The target is a UBN2_2 domain-containing protein from Rosoideae: MNMAFGVNQIATLHGSNFKKWKQDLELCLGMADYDHVLKENPPAALTETSSKSEKSAFKSWHKNNRMSLMIMKRSMSEAVRGGIPESEFAREYLGFIEERFKLSDKAEVGNLLNKLIPMKFDGVGSIREYIMKGIDVAAKLKNLNIPIDDALIVHLVLNSLPDQYSQI

The starting binder is a 120-residue nanobody: EVQVVESGGGLVQPGGSLRLSCAASGFDFFAEGAIAGWYRQAPGNQHERVAIIKSSGTTRYPDSVKGRFTISRDNAKNTGYLQMNSLKSEDTAVYYCAAIDKSADFHYYWGQGTQVTVSS

Structure prediction before any mutation:
């Protein structure tokens, strides 16, 4: 059974899914034949001497640009949308979104690394639960496109254990 | 309701040809607002649109495949096709057919994909 997708199948953009959101958006715009507004400059302003062909291309480009903006805004939460500067151009608006979420990803990577690197097992509670916490942080880093070698994760977790567990 | 099934993938030598098929049920490729298309994804890469054909017959191709790939459709069989000629190793990917209804909130239907491997 094939799944049906529409514009509302673009995952709603929030703090941790920018990569997936952008992929879904670009596929949606590309398949609808709107993606050229992200790659091309707008047509030159019309003059009294503009041909019928030039007028048609101008109208089509701006219609496609407006539709692309609408699709982007529809796929964003109110909180996210409120933090993005307005633009009349889809390419520029996407750039503002991209800049916002590149900075957010850097901050989250830093927060996760600050959790992972100093982790120590204090000897109280479940060592299994402690190890799973480290693995969970490493998985979150992988989801942010920071590939951490499994061997490094194991080394970091084991090195954070008291000596009485070093023979595991 | 709408079902899309790709077929025709396989292993081929560089310079060879393949024709991919996109069989659709519950979708009319000639209906107003209909778009048929193909995209591909190789491991580690973003997906790339490789062809669309609008209900009007208008087609679009990226430069990477222009002149080598041809999208078409057959009303009698309600089937879309992607003819791929002069295949290169960089064309190796999973190819997905998509059927799009722009008149109904951009409903997209696509299948599970078909593997194309171009081996030197």
């Amino acid at each position: 059974m094939n799944m049906a997708f529409g514009v509302n199948q673009i995952a709603t953009l929030h703090g941790s899914n920018f990569k997936k959101w952008k992929q879904d958006l670009e596929l949606c715009l590309g398949m609808a034949d709107y993606d050229h507004v992200l790659k091309e400059n707008p047509p030159a302003a019309l003059t009294e001497t503009s041909s019928k062909s030039e007028k048609s291309a101008f109208k089509s480009w701006h219609k496609n640009n407006r539709m692309s903006l609408m699709i982007m805004k529809r796929s964003m939460s109110e909180a996210v949308r409120g933090g993005i500067p307005e633009s009349e151009f889809a390419r520029e608006y996407l750039g503002f979104i991209e800049e916002r979420f590149k900075l957010s990803d850097k901050a989250e990577v830093g927060n996760l690394l600050n959790k992972l690197i100093p982790m120590k097992f204090d000897g109280v509670g479940s060592i299994r639960e402690y190890i799973m916490k480290g693995i969970d942080v490493a998985a979150k880093l992988k989801n942010l496109n920071i590939p951490i070698d499994d061997a490094l994760i194991v080394h970091l977790v084991l090195n954070s254990l008291p000596d009485q567990y070093s023979q595991i | 309701e709408v079902q899309v099934v790709e077929s025709g993938g396989g292993l081929v030598q560089p310079g060879g040809s393949l024709r991919l098929s996109c069989a659709a049920s519950g979708f009319d490729f000639f209906a107003e607002g209909a778009i048929a298309g193909w995209y591909r994804q190789a491991p580690g890469n973003q997906h790339e649109r490789v062809a669309i054909i609008k209900s009007s017959g208008t087609t679009r191709y990226p430069d990477s495949v222009k002149g080598r790939f041809t999208i078409s459709r057959d009303n009698a069989k309600n089937t879309g096709y992607l003819q791929m000629n002069s295949l290169k190793s960089e064309d190796t990917a999973v190819y997905y057919c998509a059927a799009i209804d722009k008149s109904a909130d951009f409903h997209y239907y696509w299948g599970q994909g078909t593997q194309v491997t171009v081996s030197s």

The site centres on a target helix carrying Leu27, Cys28, Met31 and Ala32, followed by the acidic Asp33 and Asp35. The nanobody's framework covers Leu27, while its Arg49, Lys54 and Arg60 form salt bridges with Asp33. Its CDR3 loop reaches across to the target's Tyr34, Ile71 and Arg74. Numbering runs sequentially along each chain and follows no antibody scheme.

The structures and binding effects here may be plausible, but all are computed rather than measured. Each candidate is built on and compared with the best design so far, called the reference, which is initially the starting nanobody.

The first candidate combines R60G in CDR2 with Y108L in CDR3, and its affinity is estimated to be lower than the reference's. In the reference, binder Arg60 pairs with target Asp33, and binder Tyr108 rests on target Cys28. The candidate has no reliable bound structure, so its contacts are unknown. Glycine cannot supply the salt bridge, but either edit could be responsible.

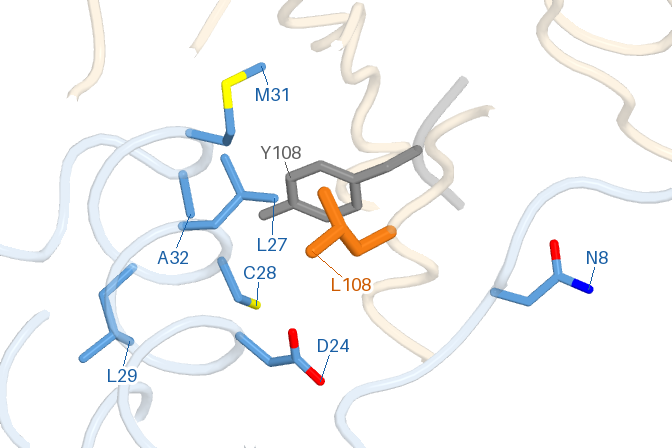
Y108L near target Leu27, Cys28 and Met31, with the old side chain gray, the new one orange and target residues blue. The close-ups each come from a single predicted structure, whose polar contacts are dashed; the text counts only contacts that most of the models share.

If you make F106R and Y108F in CDR3, predicted binding goes down. Binder Phe106 ordinarily lies against target Tyr34 and Ile71, and the edited nanobody cannot be placed with confidence. A charged arginine probably suits that nonpolar surface poorly, although removing the hydroxyl from binder Tyr108 may also matter.

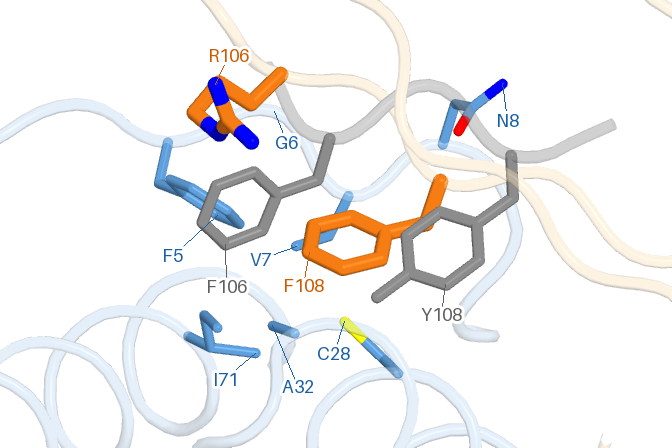
F106R and Y108F, with target Asn8, Cys28, Ala32 and Ile71.

Pairing F29L in CDR1 with Y109W in CDR3 is predicted to improve binding. Binder position 29 has no lasting target contact before or after. Tyr109 has none either, but the larger tryptophan reaches Gly6 and Val7 in a target loop. Alongside it, binder His107 gains a hydrogen bond to target Gln9, and the backbone of binder Tyr108 gains one to target Asn8, while binder Ile52 leaves target Met31. The loop contacts are the likely benefit, though the edits are not separated here. Both carry forward into the new reference.

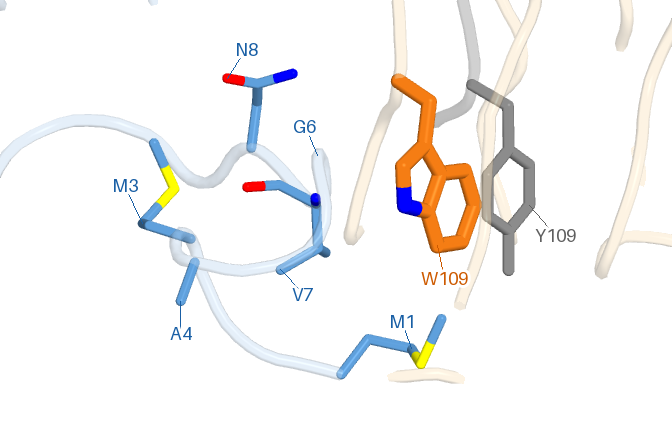
Y109W beside target Gly6, Val7 and Asn8.

With G37K and Y108K, the modelled grip on the target is far looser than before. Binder Gly37 only grazes target Met31, while binder Tyr108 now lies along target Asn8 and Gln9. No dependable complex emerges for the candidate. A lysine may be too large for the space at position 37, and either edit could bury an unpaired charge.

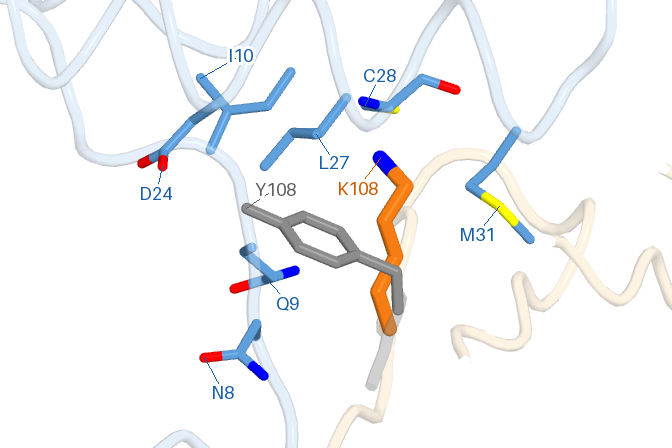
Y108K laid onto the reference pose, near target Asn8, Gln9 and Cys28.

The computed effect of K54R with A98V is a large reduction in target engagement. Binder Lys54 forms a salt bridge with target Asp33, and binder Ala98 touches target Met31. Where their replacements sit is uncertain. Arginine keeps the charge, so crowding by the branched valine is a reasonable suspicion, but altered salt-bridge geometry could also contribute.

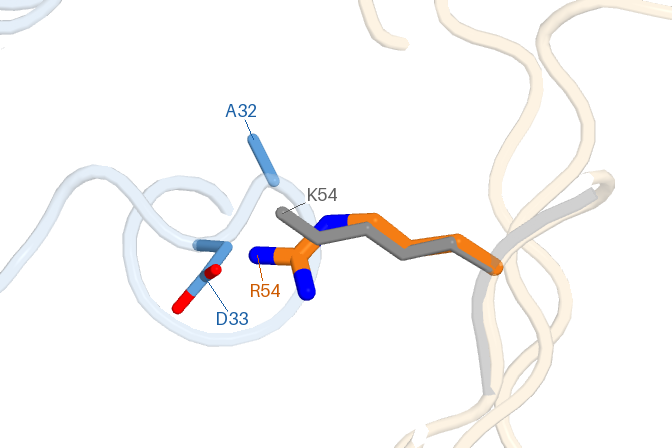
K54R superimposed on the reference pose, beside target Ala32 and Asp33.

The F106Q candidate is predicted to engage the target far less strongly than the reference does. In the reference, binder Phe106 nestles among target Cys28, Ala32, Tyr34, Met67, Met70 and Ile71. With glutamine there, no convincing bound arrangement remains. This edit stands alone, and it suggests that a polar amide is a poor substitute for a ring in this largely hydrophobic pocket.

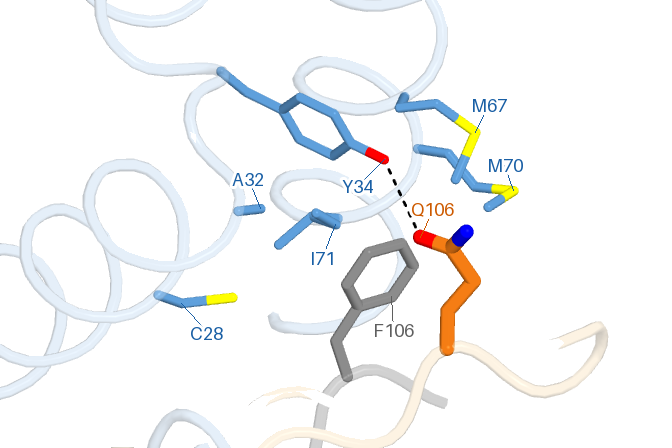
F106Q among target Tyr34, Met67, Met70 and Ile71.

For A98L with D105N, estimated affinity is far below that of the reference. Leucine adds bulk where binder Ala98 meets target Met31, and asparagine removes the charge that pairs binder Asp105 with target Arg74. The candidate's placement is unresolved, and crowding, the missing salt bridge or both could explain the drop.

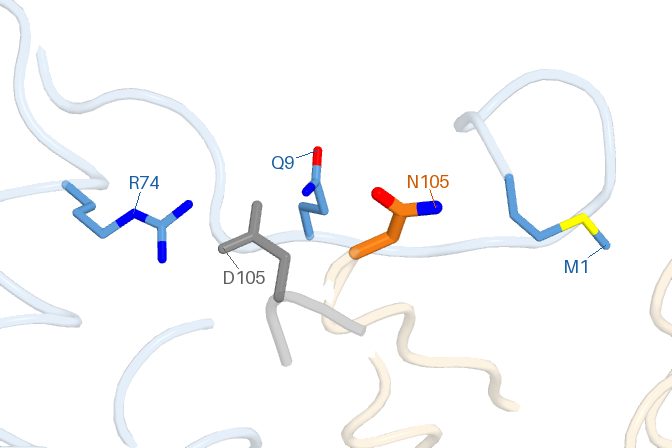
D105N laid onto the reference pose, with target Gln9 and Arg74.

If you make W109T, binding is expected to fall sharply. Binder Trp109 covers target Gly6 and Val7, whereas the threonine version yields no trustworthy complex. Since tyrosine also makes no steady contact from this position, the broad indole ring appears to matter for holding the target loop.

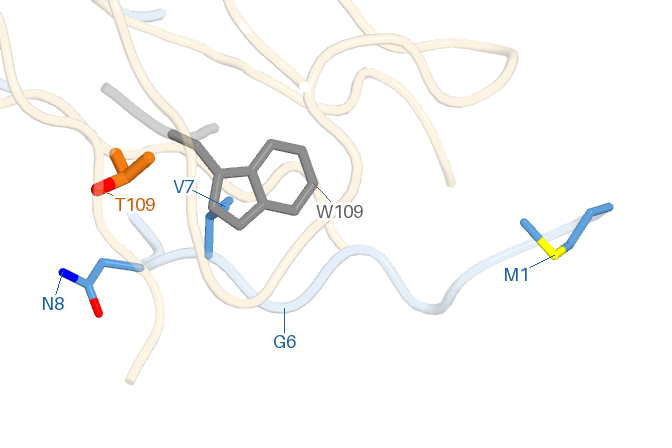
W109T next to target Gly6, Val7 and Asn8.

Together, G33S and F106Y are predicted to strengthen binding. Binder position 33, in CDR1, makes no persistent contact as either residue. Binder Tyr106 keeps the packing against target Ala32, Tyr34 and Ile71 and adds a hydrogen bond to Tyr34, though it gives up Cys28, Met67 and Met70. Binder Lys102 also slips off target Tyr34. The hydrogen bond may outweigh these losses, but an indirect effect of the serine cannot be excluded. This candidate becomes the reference.

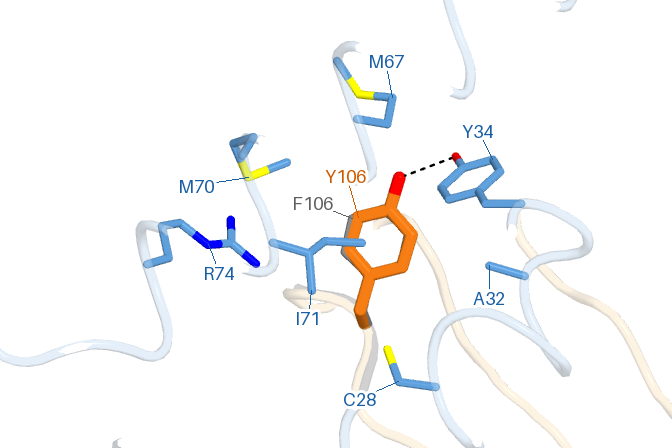
F106Y among target Ala32, Tyr34 and Ile71.

The I35F candidate's modelled grip is much looser than the reference's. Binder Ile35, in CDR1, fits against target Met31 and Ala32, and the phenylalanine version cannot be positioned reliably. Both side chains are hydrophobic, so the likely problem is shape: a rigid ring may not fit so close to the helix.

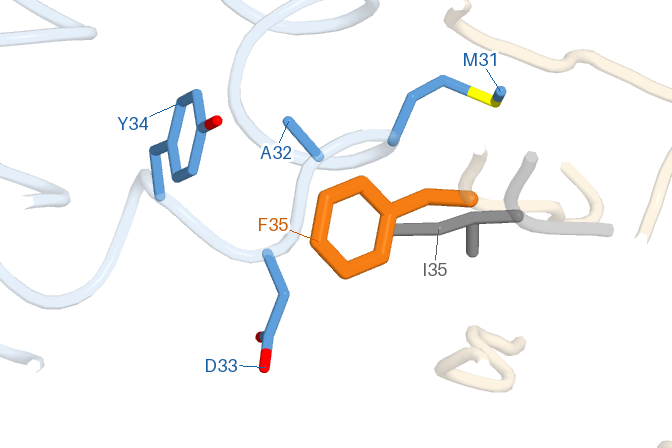
I35F beside target Met31 and Ala32.

The predicted effect of Y106W with Y108S is greatly reduced engagement. Binder Tyr106 occupies the pocket and hydrogen-bonds to target Tyr34, while binder Tyr108 lies on target Asn8 and Gln9. The new contacts cannot be established. Tryptophan may overfill the pocket and serine may offer too little surface to the loop, but their effects are not separable.

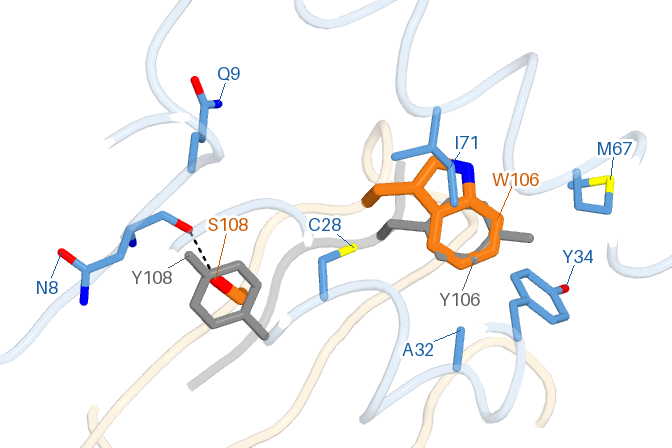
Y106W and Y108S, with target Asn8, Gln9, Tyr34 and Ile71.

The Y108M candidate is computed to engage the target far less strongly than the reference does. Binder Tyr108 touches target Asn8 and Gln9 and shares a backbone-to-backbone hydrogen bond with Asn8. Methionine instead settles on target Leu27 and Met31, and binder Tyr39 loses its hydrogen bonds to the backbone of those residues. Binder Arg49 and Ile52 gain contact with target Met31, but the extra packing apparently cannot repay the lost loop pairing and hydrogen bonds.

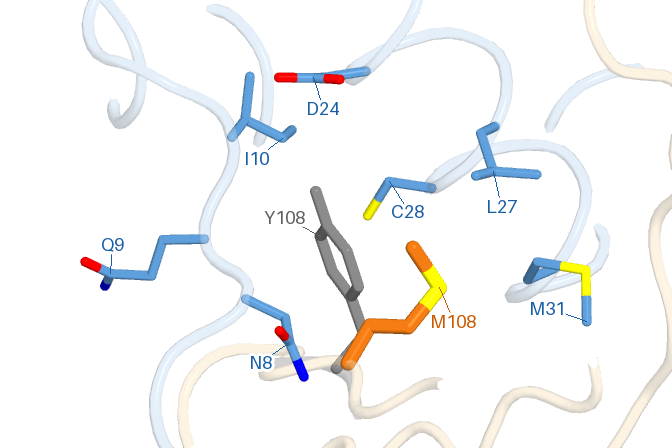
Y108M near target Asn8, Gln9, Leu27 and Met31.

With Y106L and H107S, affinity is estimated to be close to the reference's. Binder Leu106 still touches target Tyr34 and Ile71, without the hydrogen bond, and binder Ser107 drops histidine's contacts with target Val7 and Gln9. The nanobody shifts, losing its backbone pairing with target Asn8 while gaining packing on target Gln23 and Met31. The contacts do not readily explain why this costs so much less than Y108M. Neither edit is kept.

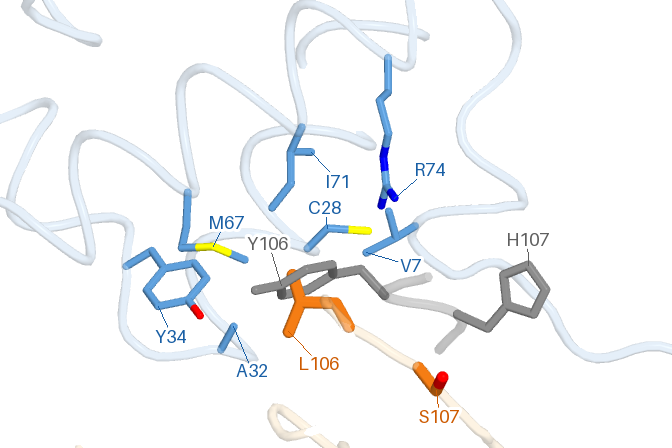
Y106L and H107S, with target Val7, Tyr34 and Ile71.

If you make Y108Q, predicted binding goes up. Binder Gln108 keeps tyrosine's backbone pairing with target Asn8, adds further backbone hydrogen bonding to that residue, and touches target Cys28 in place of Gln9. The binder's framework residues Tyr39, Gln41 and His47 gain contact with target Phe5, although binder His107 no longer rests on target Val7 and Gln9. A slimmer, polar side chain may let the target loop settle closer to the nanobody. The edit joins the reference.

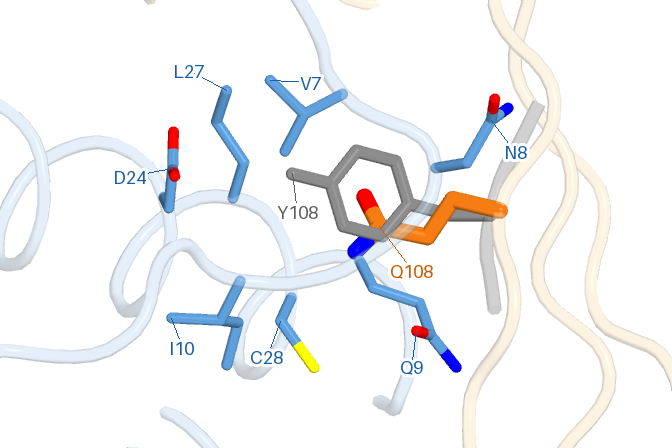
Y108Q near target Asn8, Gln9 and Cys28.

K102M combined with D105G is expected to impair binding severely. In the reference, binder Lys102 hydrogen-bonds to the backbone of target Ala32 and lies against Ala32 and Tyr34, while binder Asp105 pairs with target Arg74. The candidate has no well-defined bound position. Both edits remove charged groups that probably anchor CDR3, and glycine may also make that loop floppier.

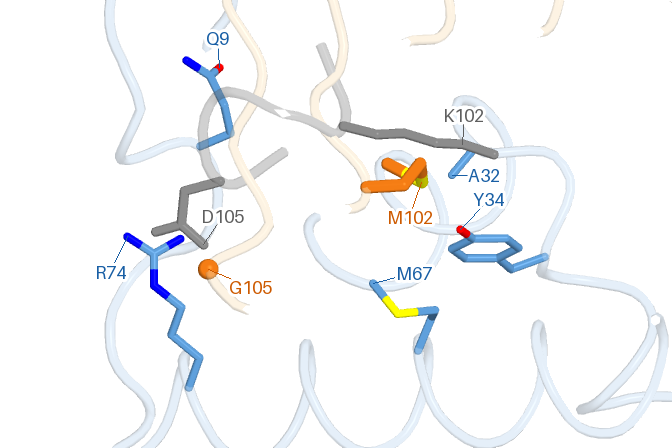
K102M and D105G, with target Ala32, Tyr34 and Arg74.

With I52Y, the computed grip is far looser than before. Binder Ile52, in CDR2, sits against target Asp33, and no credible placement is found once it becomes tyrosine. The larger ring might disrupt the salt bridges that converge on that aspartate.

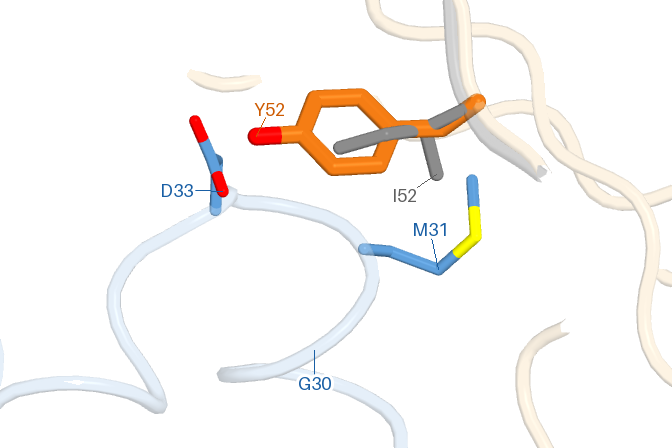
I52Y superimposed on the reference pose, near target Gly30, Met31 and Asp33.

The modelled effect of K102F with Y106F is a steep fall in engagement. The edits remove the groups with which binder Lys102 and Tyr106 can hydrogen-bond to target Ala32 and Tyr34, and the resulting complex is too uncertain to read. Phenylalanine at 106 fits the pocket in earlier references, so suspicion falls more on K102F, though it is not tested alone.

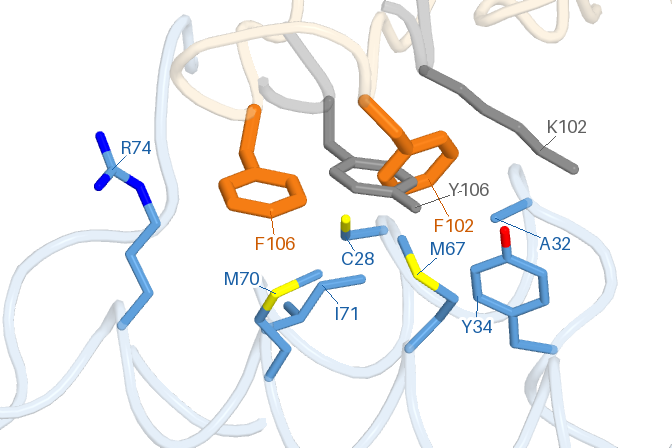
K102F and Y106F near target Ala32, Tyr34 and Ile71.

The candidate carrying K54N and Y106V is predicted to engage the target much less strongly than the reference does. Binder Asn54 loses lysine's salt bridge to target Asp33, and binder Val106 reaches only target Tyr34, with no hydrogen bond. The nanobody shifts and its framework lets go of target Phe5. New contacts with target Asn2, Gln23 and Met31 seem insufficient to compensate for the shortened side chains.

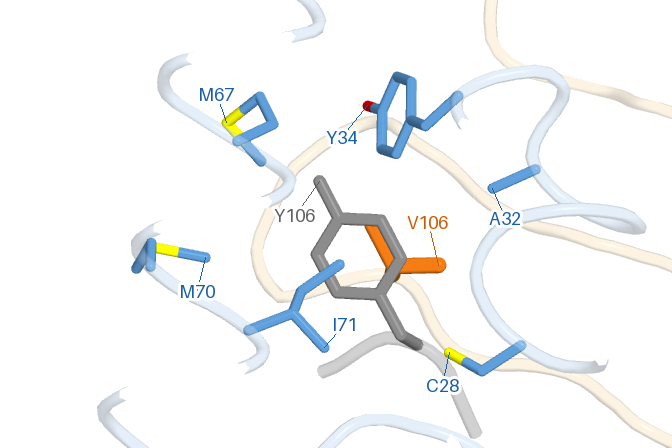
Y106V among target Ala32, Tyr34 and Ile71.

The best design overall is therefore the Y108Q candidate, which also carries F29L, G33S, F106Y and Y109W. It has a confidently modelled interface and is predicted to bind far better than the start.

Its sequence is: EVQVVESGGGLVQPGGSLRLSCAASGFDLFAESAIAGWYRQAPGNQHERVAIIKSSGTTRYPDSVKGRFTISRDNAKNTGYLQMNSLKSEDTAVYYCAAIDKSADYHQWWGQGTQVTVSS

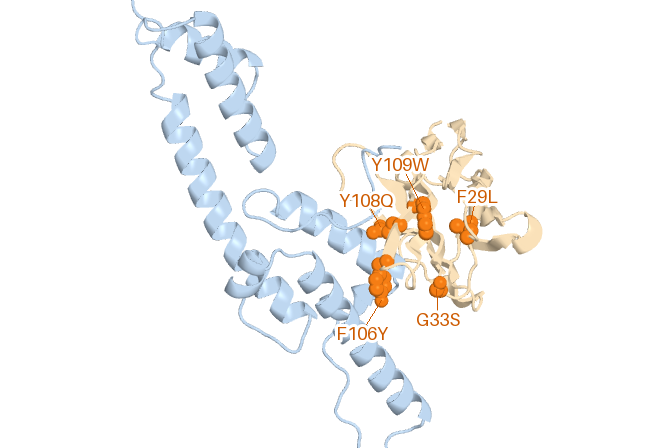
The whole final complex, with the target pale blue, the binder pale orange and side chains that differ from the start as orange spheres.

For this target, the predictions favor a close-fitting nonpolar centre bordered by complementary charges. Binder Ile35, Ala98 and Ile100 cover target Met31 and Ala32, while the framework rings of Tyr39, His47 and Trp110 meet target Phe5 and Leu27. Positive side chains at binder positions 49, 54 and 60 surround target Asp33, binder Asp105 answers target Arg74, and binder Lys102 hydrogen-bonds to the target backbone. The case for these charges rests on contacts and paired edits, so their individual worth is uncertain.

In CDR3, the predictions favor a hydrophobic side chain at 106 that reaches target Tyr34 and Ile71, with tyrosine adding a hydrogen bond and leucine apparently tolerated. They also favor glutamine at 108, with its backbone paired to target Asn8, and tryptophan at 109 over target Gly6 and Val7. They argue against glutamine at 106, methionine at 108, threonine at 109 and aromatic bulk at 35 or 52, and, less certainly, against enlarging binder residues 37 or 98 or removing the charges around the rim.